# Side-chain preferences at a helical surface of HopAJ1

The target was the type III helper protein HopAJ1 from Gammaproteobacteria, possibly a single domain of it: MDTAQPEFTTAIWDYLSERLTPKNTQQGQELLQKEPVLNEVERHYGVNAKIIAAIWCIESGYGKDIGSRDVIRSLATLAYKGRRMNYGATQLMAALHILQNKDIARAQLIGSWAGAMGQTQFIPTTYLDYAVDFNHDNRRDVWSSRADALASTASYLKRSA

The starting design was an 83-residue minibinder: DLERLVEFLKLIFRLMNKELKGRGIPPLTDESISAKIKKIAKQAEKKSDDDDDDEDKLEEIFEKLVEFFYDLLEKLSKKAEKE

The two are predicted to dock like this:
Amino acid sequence: MDTAQPEFTTAIWDYLSERLTPKNTQQGQELLQKEPVLNEVERHYGVNAKIIAAIWCIESGYGKDIGSRDVIRSLATLAYKGRRMNYGATQLMAALHILQNKDIARAQLIGSWAGAMGQTQFIPTTYLDYAVDFNHDNRRDVWSSRADALASTASYLKRSA
Amino acid sequence: DLERLVEFLKLIFRLMNKELKGRGIPPLTDESISAKIKKIAKQAEKKSDDDDDDEDKLEEIFEKLVEFFYDLLEKLSKKAEKE
Repeated sequence: MDTAQPEFTTAIWDYLSERLTPKNTQQGQELLQKEPVLNEVERHYGVNAKIIAAIWCIESGYGKDIGSRDVIRSLATLAYKGRRMNYGATQLMAALHILQNKDIARAQLIGSWAGAMGQTQFIPTTYLDYAVDFNHDNRRDVWSSRADALASTASYLKRSA
Repeated sequence: DLERLVEFLKLIFRLMNKELKGRGIPPLTDESISAKIKKIAKQAEKKSDDDDDDEDKLEEIFEKLVEFFYDLLEKLSKKAEKE
């Protein structure tokens, strides 16, 4: 048992439980039993697997709803049409770094209208800072790799606590 | 509008030069940047005769700009490897 940050864990769980439904909670409980990678990530990062699964549910419906918008186009549109040009430009440059690192092909760089990417819904700067290659295929693939997506969430929670 | 596009392009090139400098690559010159901004702005004016197409035109321009920067980094990386 790791009790180093009980108030942090409790606050996150309270926030997440306000957004969970009985249906998606049951799905998460089944995944905790059926997905060994959740336990592996918990062991590796010391982050509660139930918290990781809840975030996975809320961000992408357990990987089902990752968006289909081109991230580059979405961020360019947000920067030009939005009130946060500096923010959008910064995220565009981060997205270029993702492509330069060859973590994902240009055609597969998809997400939300706001540039949130993959099963994690990380914006590009968060991705660069926290995403990990947990399945050791030399790509931090938060779009199609459950292992990378769940580990990246745990990395984010561990290092931003 | 055109002033907003120019402001955005200047910001993008400033960030690009910061990345080039951080990688030890010579930055784009002010003259080169100004020429590219003028070319892009001129093309945007031609394509924006119809207001309803502005989003598609801007997205195409930004995609080409992103591809230009990505291609530049790839070419400079390959040239360094050959030397």

The site ran roughly from I72 to R106 of the target and was mostly helical. Nonpolar residues such as A76, M85, A89, L92, M93 and L96 lay alongside Y80, H97, Q100 and the basic R73, K81 and R106. The binder met this surface with its first and third helices.

All complexes were modelled, and every binding outcome is a prediction drawn from those models. Each variant was made from, and compared with, the best design so far, called the baseline. Edited positions always belong to the binder.

## The nonpolar face and its borders

The first variant changed F to L at position 62 and Y to L at position 70. F62 had only grazed target A76, while Y70 lay against target L99 and Q100. Predicted affinity was higher, and this became the baseline. L70 kept the tyrosine's partners, and L62 packed on target R73 and A76. Binder F8 also reached target A76 and A89, so the smaller side chains may have let the helices settle closer.

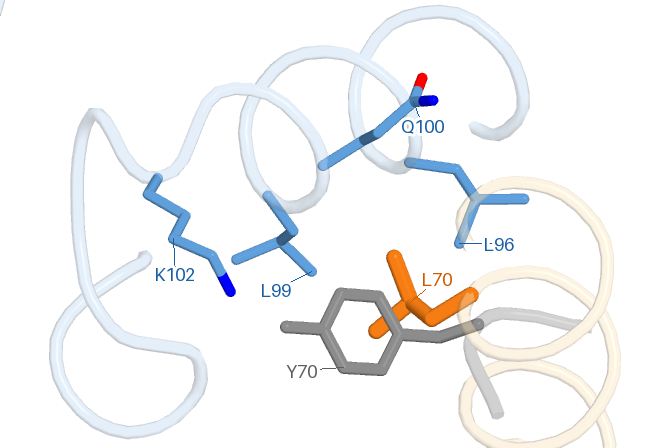
Y to L at position 70 near target L96, L99 and Q100, with the old side chain gray, the new one orange and target residues blue. Only one of the repeated predictions is pictured each time, with dashes for its possible hydrogen bonds; the text follows the consensus of the predictions, so the two can differ.

Next came L to F at position 5, where leucine scarcely reached target Y80, and M to I at position 16, which rested on target M93. The pair raised predicted affinity and was kept. I16 retained its partner, while F5 now packed on Y80. Contact between the aromatic rings was a plausible source of the gain, though the edits were not separated.

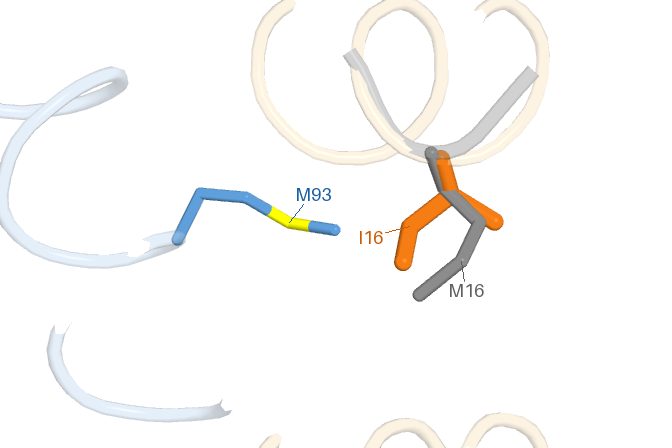
M to I at position 16, beside target M93.

The third variant combined F to M at position 8 with E to G at position 55. F8 had nestled among target A76, A79, M85, G88, A89 and L92, and E55 formed a salt bridge with target K81. Predicted affinity was far lower, and the model could not place the binder reliably. Flexible methionine may have filled the hollow poorly, or glycine may have loosened the third helix while removing the salt bridge.

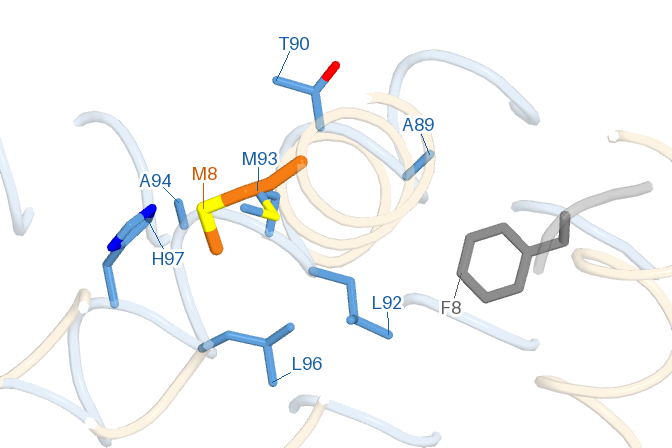
F to M at position 8, with the variant overlaid on the earlier design's pose and target A89, L92, M93 and L96 among the residues drawn.

## Around target R73 and Y80

Three edits followed: L to K at position 15, E to F at position 59 and E to D at position 63. L15 had touched target A89 and M93, while E59 and E63 paired with target R73 and R106, respectively. With higher predicted affinity, this variant replaced the baseline. K15 kept the leucine's contacts and added target T90, probably using its hydrocarbon stem. F59 lay against R73, and D63 bridged both arginines despite approaching the like-charged target D70. The aspartate may thus have taken over charge pairing while the ring covered the arginine.

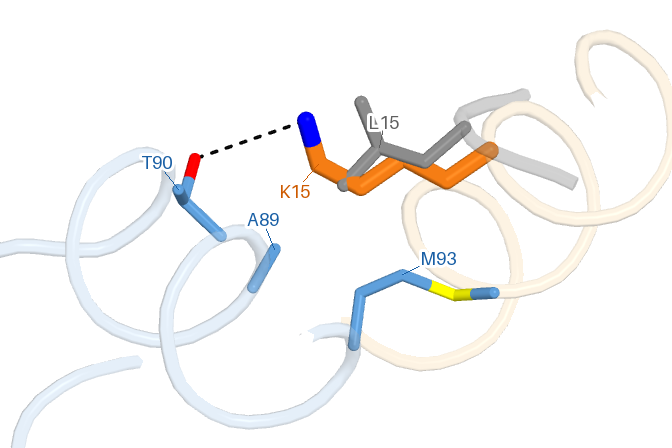
L to K at position 15, with target A89, T90 and M93.

The fifth variant reverted F to L at position 5 and F to E at position 59, removing the rings on target Y80 and R73. Predicted affinity fell sharply. L5 still touched Y80, and E59 regained its salt bridge to R73, while binder E55 switched from target K81 to R73. The added charge pairs apparently could not replace the broad packing of one or both rings.

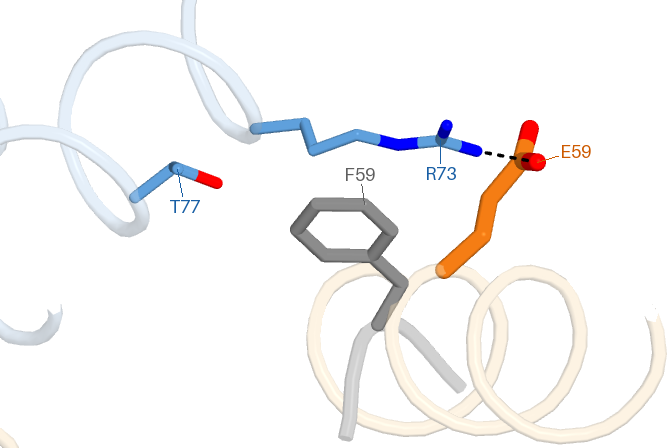
F to E at position 59, near target R73 and T77.

Another variant changed R to A at position 4 and S to A at position 48. R4 had hydrogen-bonded to the target backbone at A79, Y80 and G82 and packed on Y80 and M85; S48, in a loop, had no lasting partner. Predicted affinity was essentially unchanged, and the baseline stood. A4 touched only Y80, and A48 stayed clear of the target. The arginine's hydrogen bonds seemed dispensable, perhaps because water could replace them.

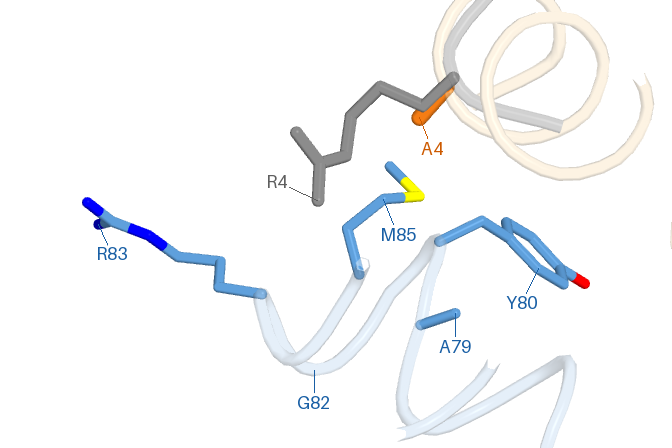
R to A at position 4, with target A79, Y80, G82, R83 and M85.

The seventh variant paired D to S at position 1 with F to L at position 5. D1 had brushed target Y80, on which F5 packed. The result was a much lower predicted affinity, although S1 made a backbone hydrogen bond to Y80 and L5 remained in contact. Both steep losses involving L5 suggested that the tyrosine was better matched by a flat ring.

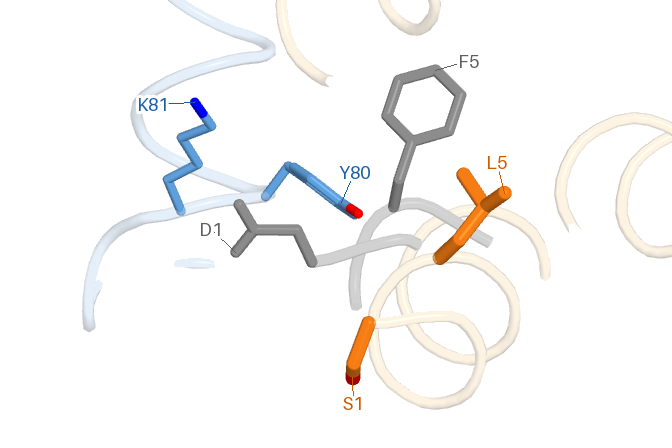
D to S at position 1 and F to L at position 5, beside target Y80 and K81.

## From target L92 to Q100, and the neighbouring contacts

In the third helix, F to W at position 69 accompanied S to Q at position 77. F69 had packed on target L96, and S77 hydrogen-bonded to target Q100. Predicted affinity rose, and both edits were carried forward. W69 spanned target L92 and L96, Q77 lay against Q100, and binder L73 gained contact with target M93. The larger side chains probably covered this stretch more completely.

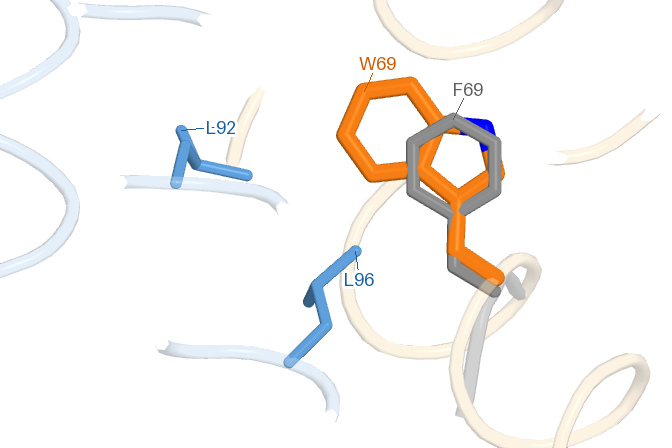
F to W at position 69, against target L92 and L96.

The ninth variant introduced F to K at position 8, V to L at position 66 and L to T at position 73. F8 had occupied its hollow, V66 touched target I72 and L96, and binder L73 packed on target M93, L96, H97 and Q100. Predicted affinity dropped steeply, with no dependable binding arrangement. Burying lysine in a nonpolar hollow would be costly, but crowding at 66 or lost packing at 73 could also have contributed.

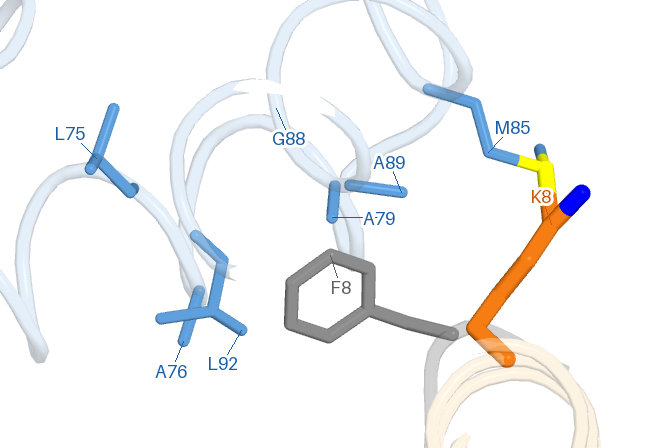
F to K at position 8, among target residues including A76, A79, M85, A89 and L92.

D to S at position 1 was then tried with L to T at position 58. D1 had skimmed target Y80, and L58 packed against it. Predicted affinity hardly moved, so neither edit was kept. S1 remained marginal, while T58 hydrogen-bonded to the tyrosine, possibly offsetting the lost packing. Tolerance of S1 here pointed to L5 as the likelier cause of the seventh variant's decline.

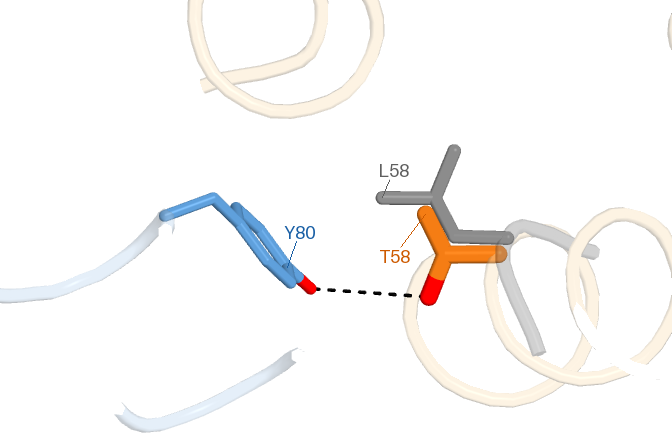
L to T at position 58, next to target Y80.

The next edits were I to S at position 16 and Q to E at position 77, residues that had packed on target M93 and Q100, respectively. This variant's predicted affinity was far lower. Both replacements made only glancing contact, and binder L73 also lost M93. Serine probably left the methionine poorly covered, though the new charge at 77 may have shared responsibility.

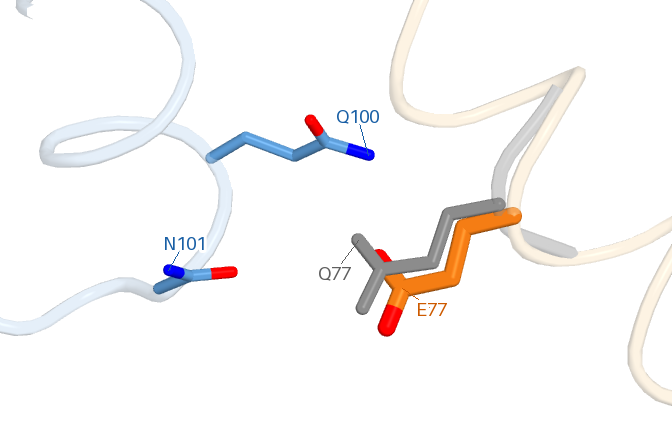
Q to E at position 77, near target Q100 and N101.

## The hollow beside target M85

The twelfth variant changed R to M at position 4 and F to L at position 8. R4 had bonded to the target backbone around Y80, and F8 filled the hollow lined by target M85 and A89. Predicted affinity stayed about level, leaving the baseline in place. M4 packed on target Y80 and M85 without the hydrogen bonds, and L8 kept the ring's partners except target G88. Aromaticity therefore seemed unnecessary at 8, and its loss alone did not explain the earlier methionine variant.

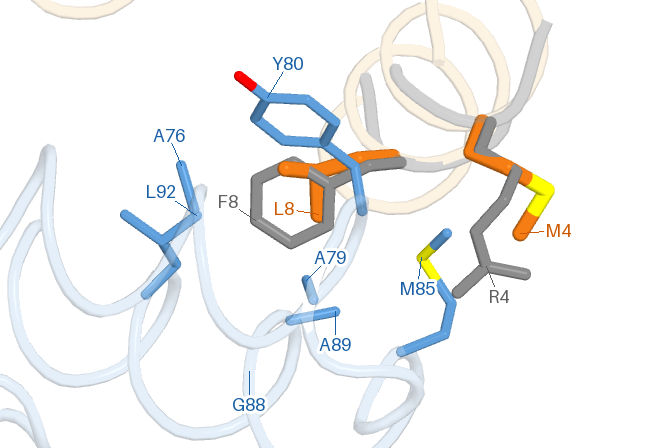
F to L at position 8 and R to M at position 4, with target residues including Y80, M85, A89 and L92.

L to F at position 11 was combined with L to W at position 70. L11 had rested on target M85 and A89, and L70 on target L96 and L99. Much lower predicted affinity resulted, and the binder's placement became uncertain. One or both rings may have been too bulky for the space leucine occupied.

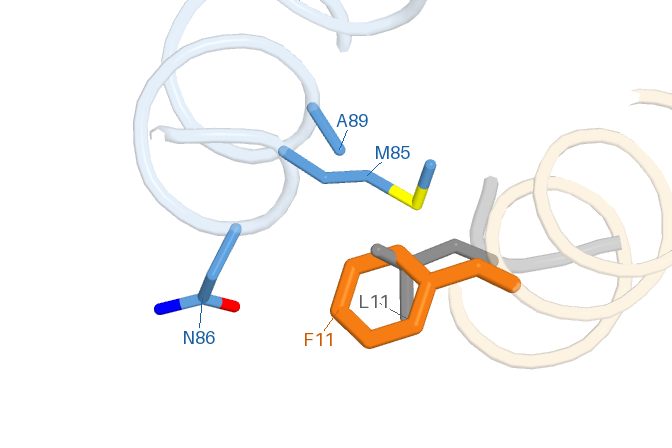
L to F at position 11, near target M85, N86 and A89.

## The third helix and the region of target H97

A further variant carried F to T at position 59 and L to N at position 73. F59 had covered target R73, while binder L73 spanned target M93, L96, H97 and Q100. Predicted affinity was lower. T59 hydrogen-bonded to the arginine, and N73 retained only Q100, through packing and a hydrogen bond. The salt bridges from binder E55 to target K81 and binder D63 to target R73 also disappeared. Small polar groups seemed an inadequate substitute for the lost nonpolar surface.

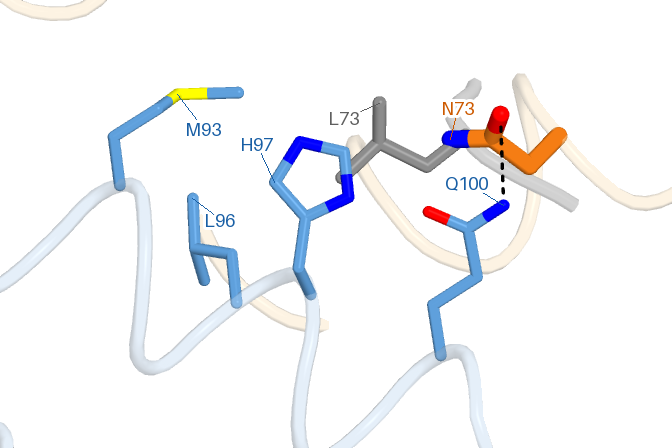
L to N at position 73, with target M93, L96, H97 and Q100.

E to T at position 19 was tested with L to Y at position 70. E19 had hydrogen-bonded to target H97, and L70 packed on target L96 and L99. The pair lowered predicted affinity greatly. T19 touched H97 without the hydrogen bond, and Y70 kept only L99. Binder V66 lost target L96, and binder L73 lost target M93. Tyrosine may have displaced its neighbours, consistent with the other results at 70, although that position was never edited alone.

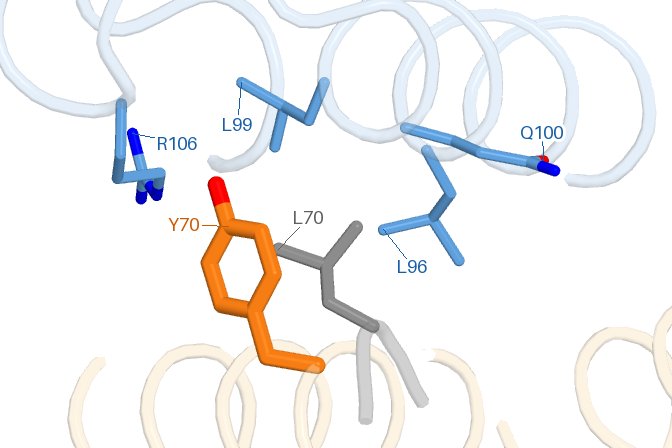
L to Y at position 70, among target L96, L99, Q100 and R106.

## What the predictions favored

The eighth variant was the best overall, with a confidently modelled interface and far higher predicted affinity than the start: DLERFVEFLKLIFRKINKELKGRGIPPLTDESISAKIKKIAKQAEKKSDDDDDDEDKLFEILDKLVEFWLDLLEKLQKKAEKE

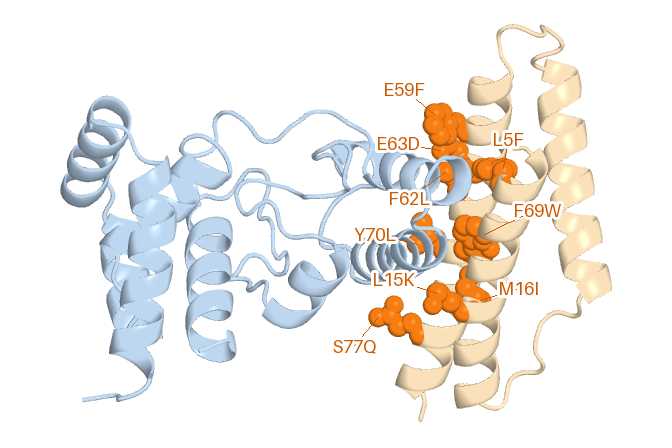
The final complex, with the target pale blue, the binder pale orange and side chains that differ from the start as orange spheres.

The predictions favored broad, closely fitted nonpolar packing, though grouped edits left individual contributions uncertain. On the binder's first helix, this meant a ring at 5 against target Y80, phenylalanine or leucine at 8 in the hollow, leucine at 11, and a hydrophobic residue at 16 over target M93. On the third helix, it meant leucine at 62, 70 and 73, valine at 66, and tryptophan at 69 across target L92 and L96.

Around the edges, the favored combination set binder F59 on target R73, binder D63 between target R73 and R106, binder K15 along target A89 and M93, and binder Q77 against target Q100. Binder positions 1, 4, 48 and 58 tolerated the substitutions tried. The predictions argued against charge at 8, aromatic bulk at 11 or 70, and small polar residues at 16, 59 or 73, and they gave reason for caution with glycine at 55, threonine at 19 and glutamate at 77.